# Side-chain changes in an antibody Fv against SsgA

The target is sporulation protein SsgA from Actinomycetes: MTELIYPATAVLNGQHRVPVSLIYDPADPWAVTLAVGARLWLFARDLLASGVYEPAGHGDVQVRPDTGGAVDAVLVSLSSPSGTAELALPRGTVEALLDAADALVPAGHEEIDWDTEWSHLTEGPAAA

The starting Fv, numbered sequentially along each chain: VH: QVELVQSGAEVKKPGESLKISCKGSGYGAKYMDIGWVRQAPGKGLEWMGIISLRRGSTRYSPSFQGQVTISADKSISTAYLQWSSLKASDTAMYYCATYNEYHQAFVYWGQGTLVTVSS VL: DIALTQPASVSGSPGQSITISCTGTSSDVGKLIGFSWYQQHPGKAPKLMIYDVSFRASGVSNRFSGSKSGNTASLTISGLQAEDEADYYCSSYAKSLRVIVFGGGTKLTVL

Predicted starting complex, target first:
Amino acid sequence: MTELIYPATAVLNGQHRVPVSLIYDPADPWAVTLAVGARLWLFARDLLASGVYEPAGHGDVQVRPDTGGAVDAVLVSLSSPSGTAELALPRGTVEALLDAADALVPAGHEEIDWDTEWSHLTEGPAAA
Amino acid sequence: QVELVQSGAEVKKPGESLKISCKGSGYGAKYMDIGWVRQAPGKGLEWMGIISLRRGSTRYSPSFQGQVTISADKSISTAYLQWSSLKASDTAMYYCATYNEYHQAFVYWGQGTLVTVSS
Amino acid sequence: DIALTQPASVSGSPGQSITISCTGTSSDVGKLIGFSWYQQHPGKAPKLMIYDVSFRASGVSNRFSGSKSGNTASLTISGLQAEDEADYYCSSYAKSLRVIVFGGGTKLTVL
Repeated sequence: MTELIYPATAVLNGQHRVPVSLIYDPADPWAVTLAVGARLWLFARDLLASGVYEPAGHGDVQVRPDTGGAVDAVLVSLSSPSGTAELALPRGTVEALLDAADALVPAGHEEIDWDTEWSHLTEGPAAA
Repeated sequence: QVELVQSGAEVKKPGESLKISCKGSGYGAKYMDIGWVRQAPGKGLEWMGIISLRRGSTRYSPSFQGQVTISADKSISTAYLQWSSLKASDTAMYYCATYNEYHQAFVYWGQGTLVTVSS
Repeated sequence: DIALTQPASVSGSPGQSITISCTGTSSDVGKLIGFSWYQQHPGKAPKLMIYDVSFRASGVSNRFSGSKSGNTASLTISGLQAEDEADYYCSSYAKSLRVIVFGGGTKLTVL
């Protein structure tokens, strides 16, 4: 199956507009990738879905709805040893990826390990 | 943030049917997982079951399997709890709440629906 | 057969610390994961205080803390205040049975 790529413009730390992509690969059906420049953040598809309507995650990737302003964004907080960042993603892009992923590989058919904590598996090329 | 608004209090007789509702509003409500929790008068909280509006799947507590029906209408972000034949022992407060499967916690709670079943 | 046992009541004076326990029984064959704690004032809906053992829900005072040792989760309330008087419930997920379980509840009285 061909991966899905959803480009968007995000707001970094409430200040800077940056290009991002949300990526879904059916070969890794329970994960999504957020590409920010050369950096890749891999995290649970269901974490993103939960974060659309309530704060979710307590590890390196945390997702929550933007309740402090226009309600058209999803906030993704990213942590690594080199620092932290918060990205405001367009709600329409997040929902489009989730709905398309659910159409390709229906949610609720996976064996969920509910005691597994999320961490990113990779950053993009070093120092990029 | 999602807000859950439940249908109003009910006074019923044994043997009557009932369907109560839990409507989510706010950003992302169509993706909710909604649990139903019973609290009999003066008693503790009991999990009845859960439905995912996103997934369309339902799970029941073994204690409530076959006793109630949990359903949803994703188009209006609403979950339902339904009895085909009420018993006096169904008298309780019924809460709905969003469930976060990553945190194994009920995050946002509805105000509750009091169901009173008496002859 | 899955149960979470809490003491029926605990009490403390303003300014003290108290701890409420929540213990899975030895008959629990599945793994219990994701302990959470709820506060319920009379006539009100429950409110999430602690999730995933030790994380505070948004807006919850840092006087509330959670921990776990073995099969026992604990809620500790420091600097006890009159408004803390409520019923407290723990909850966990029994993975092998795919069921959510609540403890029987603990009535906290502030004297």

All structures and binding outcomes described here come from computation, not measurement.

## Step 1: heavy tyrosine 27 to histidine, alanine 29 to leucine, arginine 54 to methionine and threonine 98 to isoleucine

When these four changes enter the binder, predicted affinity holds, and the starting design remains the incumbent. Heavy His27 rests against target Arg91 as the tyrosine did, while heavy Leu29 finds no steady partner. Heavy Met54 gives up salt bridges to target Asp46 and Asp102, and heavy Ile98 cannot keep the hydrogen bond to target Glu54. The pose shifts, however: heavy Arg55 pairs with target Asp102, and heavy Tyr31 gains contacts with target Glu95 and Leu98, which may offset the losses.

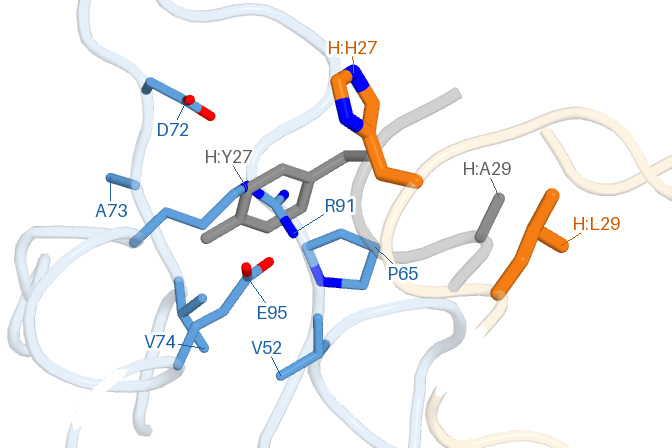
Heavy tyrosine 27 to histidine and alanine 29 to leucine, with old side chains gray, new ones orange, and target residues including Asp72, Arg91 and Glu95 blue. Only one of the repeated predictions is pictured each time, with dashes for its possible hydrogen bonds; some don't hold up in repeat predictions, and the text doesn't count them.

## Step 2: heavy methionine 32 to tryptophan and arginine 59 to glutamate; light lysine 31 to tyrosine and tyrosine 93 to glycine

With these changes applied, binding is predicted to be greatly reduced, and none is kept. In the incumbent, heavy Met32 lies against target Tyr53, heavy Arg59 and light Tyr93 meet target Trp114, and light Lys31 has no stable contact. The variant cannot be placed reliably. Disturbed packing at the two target rings is plausible, but no single change can be blamed.

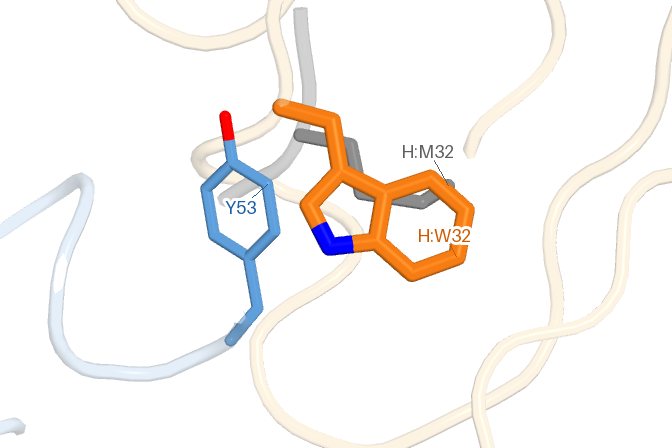
Heavy methionine 32 to tryptophan, beside target Tyr53.

## Step 3: heavy valine 107 to arginine

The heavy Arg107 variant is expected to bind far more strongly than the incumbent, and replaces it. Like valine, arginine lies against target Glu54. Its positive charge probably suits this acidic neighbour, although no salt bridge appears. Elsewhere, the backbone of heavy Tyr99 gains a hydrogen bond to target Tyr53, heavy Tyr27 reaches target Asp72, and heavy His103 meets target Pro55, suggesting a closer fit overall.

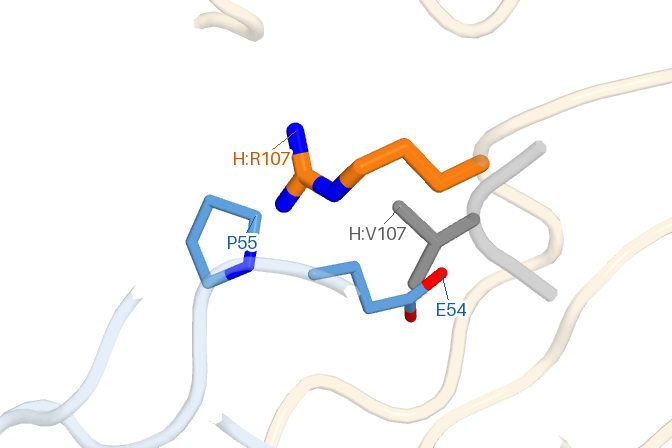
Heavy valine 107 to arginine, with target Glu54 and Pro55.

## Step 4: heavy tyrosine 31 to arginine

When arginine replaces heavy Tyr31, predicted affinity falls sharply, and the tyrosine stays. Its ring sits against target Val52, Tyr53 and Glu95, with a hydrogen bond to Asp99. Arginine forms salt bridges to both acids and touches target Tyr53 and Leu98, but leaves Val52. The backbone bond from heavy Tyr99 to target Tyr53 also goes. Charge pairing apparently cannot replace the fit of a ring on this partly nonpolar helical surface.

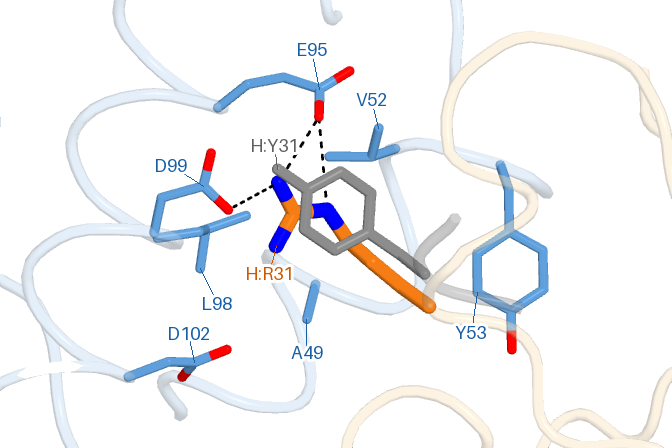
Heavy tyrosine 31 to arginine, among target Val52, Tyr53, Glu95, Leu98 and Asp99.

## Step 5: heavy glutamate 101 to arginine

With arginine at heavy 101, modelled binding is much reduced, so the incumbent stands. Glutamate touches target Trp114 and sits near the like charge of Asp46. Arginine turns that repulsion into a salt bridge and adds a hydrogen bond to the backbone of target Asp113. Yet heavy Thr98 and Tyr99 lose their hydrogen bonds to target Glu54 and Tyr53, and heavy Gln104 leaves target Trp114. The local gain seems to cost the rest of the loop its fit.

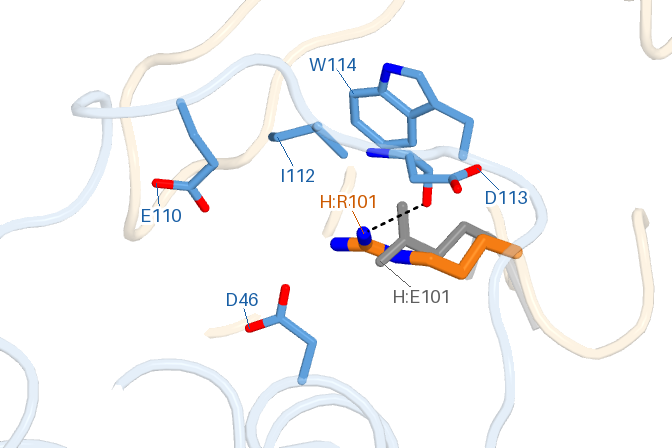
Heavy glutamate 101 to arginine, near target Asp46, Asp113 and Trp114.

## Step 6: heavy glutamine 104 to arginine

The heavy Arg104 variant is predicted to bind more strongly and becomes the incumbent. It trades glutamine's contact with target Trp114 for a salt bridge to Glu111 in the same acidic stretch. Target Trp114 also parts from heavy Glu101 and light Ile33 and Tyr93, but meets heavy Tyr102, while heavy Asn100 reaches target Ser50. The new charge pair, the repacking or both may account for the gain.

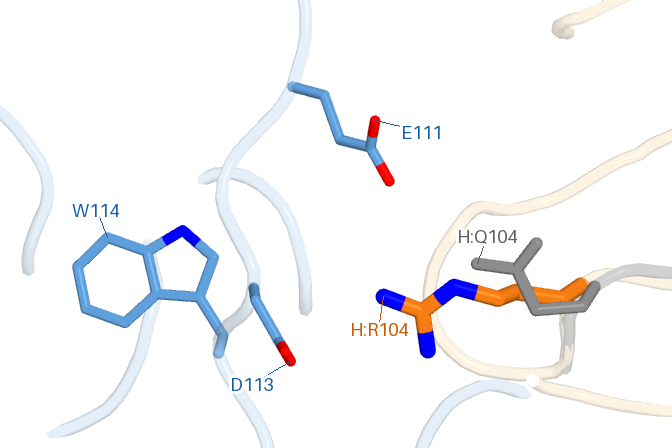
Heavy glutamine 104 to arginine, with target Glu111, Asp113 and Trp114.

## Step 7: heavy tyrosine 99 to phenylalanine

When phenylalanine takes heavy position 99, computed affinity holds, and the incumbent is retained. The hydrogen bond to target Tyr53 uses the binder's backbone, so it survives removal of the hydroxyl. Target Trp114 gains the new ring and other binder neighbours while losing heavy Tyr102, with no evident net benefit.

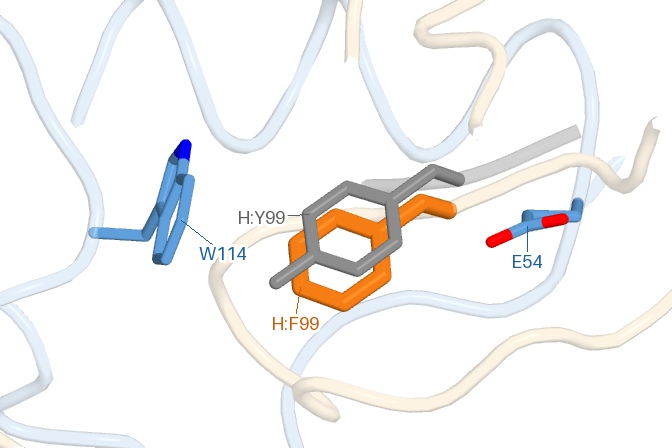
Heavy tyrosine 99 to phenylalanine, with target Glu54 and Trp114.

## Step 8: light lysine 95 to asparagine

With asparagine at light 95, binding is expected to be maintained, and the change is not adopted. In this incumbent the lysine only grazes target Asp113, and asparagine makes no lasting contact, so there is probably little to lose.

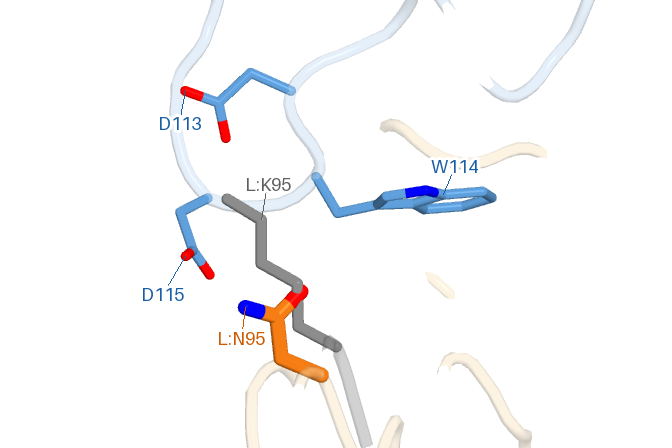
Light lysine 95 to asparagine, near target Asp113, Trp114 and Asp115.

## Step 9: heavy arginine 55 to serine, tyrosine 99 to phenylalanine and histidine 103 to asparagine; light phenylalanine 55 to lysine

This variant is predicted to bind more strongly than the incumbent, and all four changes are carried forward. Heavy Ser55 stays against target Ala107 but forfeits the salt bridge to Asp46. Heavy Phe99 keeps its backbone bond to target Tyr53. Heavy Asn103 preserves the hydrogen bond to the backbone of target Gly57 while shedding histidine's other contacts. Light Lys55 merely brushes target His58, where phenylalanine was packed.

The gains lie elsewhere: the backbone of heavy Tyr102 bonds to target His58, and light Lys95 pairs with target Asp115. These may explain the improvement, which cannot be assigned to any one change.

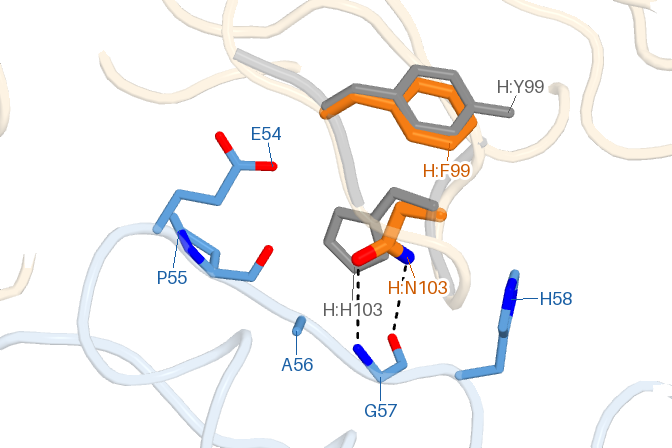
Heavy histidine 103 to asparagine and tyrosine 99 to phenylalanine, along target Glu54 to His58.

## Step 10: heavy glutamate 101 to arginine, tyrosine 102 to isoleucine and arginine 104 to lysine; light arginine 98 to lysine

When these changes are introduced, predicted affinity falls, and they are set aside. Heavy Arg101 again pairs with target Asp46. Heavy Ile102 still touches target Asp46 and Leu47, but loses tyrosine's contact with Trp118 and hydrogen bonds to Leu47 and His58. Heavy Lys104 engages target Trp114, whereas the arginine by now only skims His58, and light Lys98 scarcely reaches target Glu110. Losing the tyrosine could be costly, but heavy Arg101 was unfavourable alone, so the cause remains unresolved.

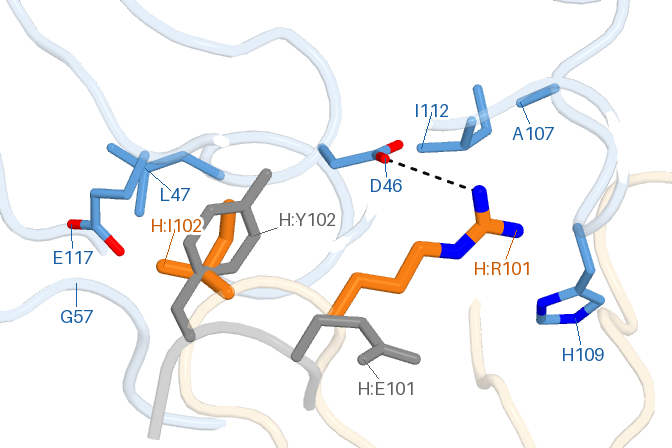
Heavy tyrosine 102 to isoleucine and glutamate 101 to arginine, near target Asp46, Leu47 and Glu117.

## Step 11: heavy arginine 54 to threonine, serine 55 to glutamate and arginine 104 to asparagine; light lysine 95 to histidine

With this set applied, computed binding is severely reduced, and the incumbent stays. No dependable pose emerges. The changes remove the side chains behind salt bridges from heavy Arg54 to target Asp46 and Asp102, and from light Lys95 to target Asp113 and Asp115. Stripping positive charge while adding a carboxylate probably suits this acidic surface poorly, though the individual effects cannot be separated.

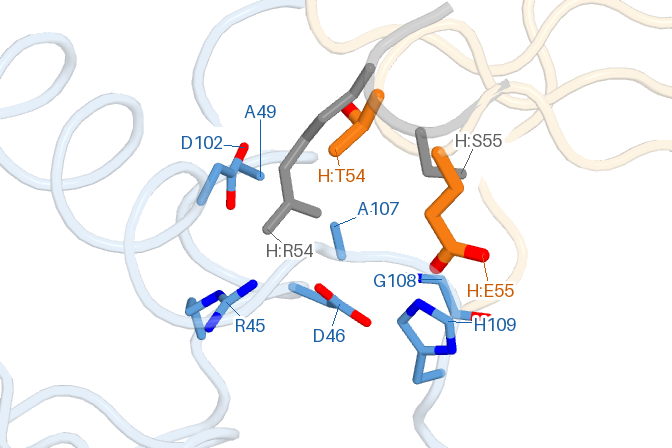
Heavy arginine 54 to threonine and serine 55 to glutamate, laid onto the incumbent's pose near target Arg45, Asp46, Asp102 and Ala107.

## Step 12: heavy asparagine 103 to leucine

The heavy Leu103 variant is expected to bind far more weakly than the incumbent and is dropped. Leucine is similar in size to asparagine, but its side chain cannot bond to the backbone of target Gly57, and it only grazes Pro55 and His58. Heavy Thr98 also loses its bond to target Glu54, and heavy Glu101 approaches the like charge of target Asp46. A polar side chain here seems to help position the loop.

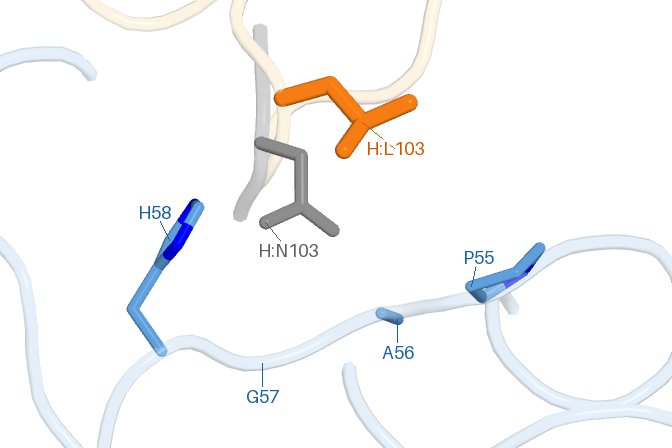
Heavy asparagine 103 to leucine, beside target Pro55, Ala56, Gly57 and His58.

## Step 13: heavy tyrosine 31 to valine

When valine replaces heavy Tyr31, predicted affinity falls steeply, and tyrosine is again retained. The variant has no trustworthy pose. A short, branched side chain presumably cannot span target Val52, Tyr53, Glu95 and Leu98, and it offers no hydroxyl to Asp99. Together with the arginine result, this suggests that neither charge nor nonpolar character alone suffices.

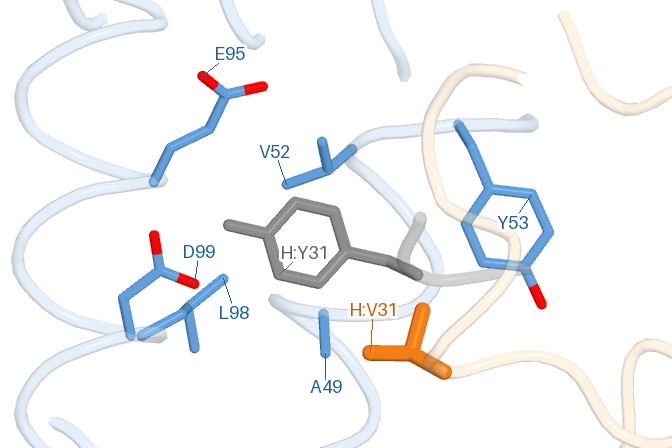
Heavy tyrosine 31 to valine, with target Val52, Tyr53, Glu95, Leu98 and Asp99.

## Step 14: light isoleucine 33 to leucine

With leucine at light 33, modelled binding is maintained, leaving the incumbent in place. Leucine reaches target Asp115, whereas isoleucine has no steady partner. Extra packing on target Trp114 may be balanced by heavy Tyr108 leaving target Glu54 and heavy Glu101 nearing target Asp46.

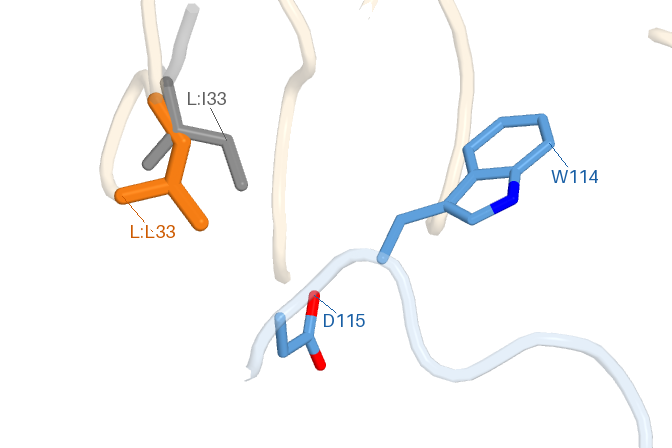
Light isoleucine 33 to leucine, near target Trp114 and Asp115.

## Step 15: light lysine 95 to asparagine

The light Asn95 variant is predicted to bind on a par with the present incumbent, which keeps its lysine. This time the change removes salt bridges to target Asp113 and Asp115, leaving a hydrogen bond to Asp113. As in step 8, the charge appears dispensable, perhaps because water competes well for these loop carboxylates.

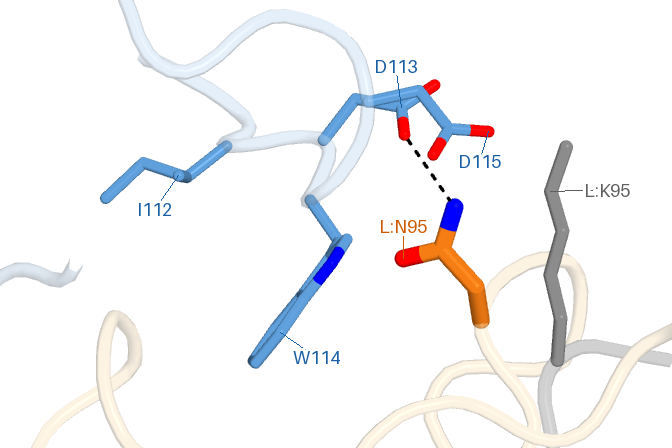
Light lysine 95 to asparagine, alongside target Ile112 to Asp115.

## Step 16: heavy glutamate 101 to phenylalanine

When phenylalanine is put at heavy 101, computed affinity falls, and glutamate stays. The ring adds target His109 and Ile112 to the existing contact with Trp114. Heavy Asn103 gains a bond to the backbone of target Pro55, but heavy Tyr102 loses its backbone bond to target His58. As with arginine, a larger side chain may gain contacts at a neighbour's expense.

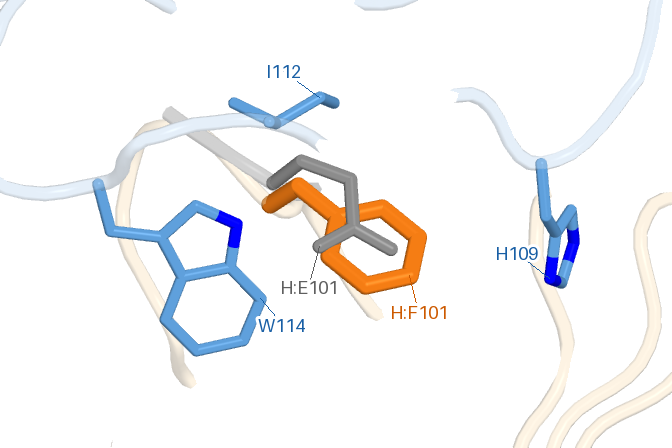
Heavy glutamate 101 to phenylalanine, with target His109, Ile112 and Trp114.

## Step 17: heavy phenylalanine 99 to histidine

With histidine at heavy 99, binding is expected to be maintained, and the incumbent is unchanged. The backbone bond to target Tyr53 persists, although heavy Tyr108 loses touch with target Glu54. Tyrosine, phenylalanine and histidine probably fare alike because that bond does not involve the ring.

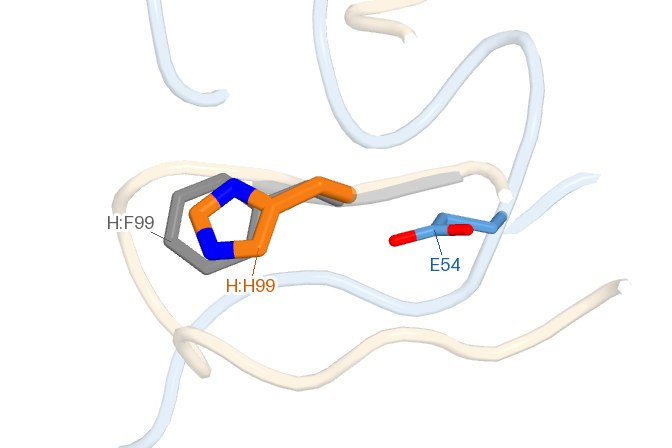
Heavy phenylalanine 99 to histidine, beside target Glu54.

## The final design and what SsgA favours

The best design is that of step 9, predicted to bind far more strongly than the start, with a confidently modelled interface. It carries heavy Ser55, Phe99, Asn103, Arg104 and Arg107, and light Lys55.

Its sequence: VH: QVELVQSGAEVKKPGESLKISCKGSGYGAKYMDIGWVRQAPGKGLEWMGIISLRSGSTRYSPSFQGQVTISADKSISTAYLQWSSLKASDTAMYYCATFNEYNRAFRYWGQGTLVTVSS VL: DIALTQPASVSGSPGQSITISCTGTSSDVGKLIGFSWYQQHPGKAPKLMIYDVSKRASGVSNRFSGSKSGNTASLTISGLQAEDEADYYCSSYAKSLRVIVFGGGTKLTVL

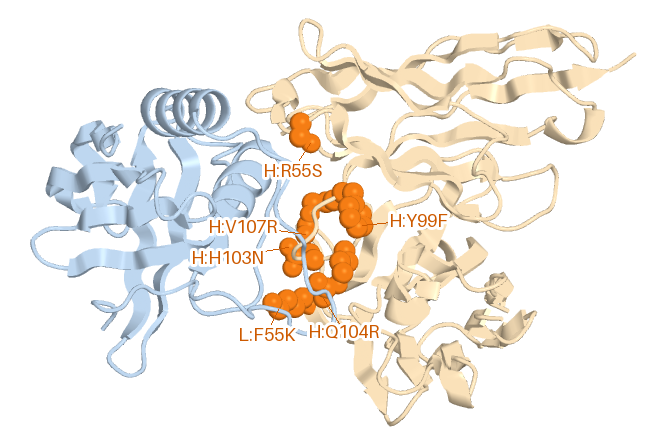
The final complex, with the target pale blue, the binder pale orange and side chains that differ from the start as orange spheres.

The predictions favour an interface carried mainly by the heavy chain. Heavy 31 is best as tyrosine, which covers target Val52, Tyr53 and Leu98 while bonding to Asp99. Heavy 103 calls for a polar side chain, such as asparagine, that can bond to the backbone of target Gly57. Arginine is strongly favoured over valine at heavy 107, beside target Glu54, and is preferred to glutamine at heavy 104, although its salt bridge there does not persist. Heavy Tyr102 and Arg54 make extensive contacts around target Asp46, but neither is tested alone, and one variant does without Arg54 at no net predicted cost.

Heavy 99 accepts each aromatic ring tried, light 33 accepts leucine, and light 95 accepts asparagine. The predictions argue against bulky replacements for heavy Glu101, against removing several positive charges while adding a negative one, and against remodelling the partners of target Tyr53 and Trp114 together. Even on this acidic surface, they do not reliably reward a new salt bridge that displaces existing packing and hydrogen bonds.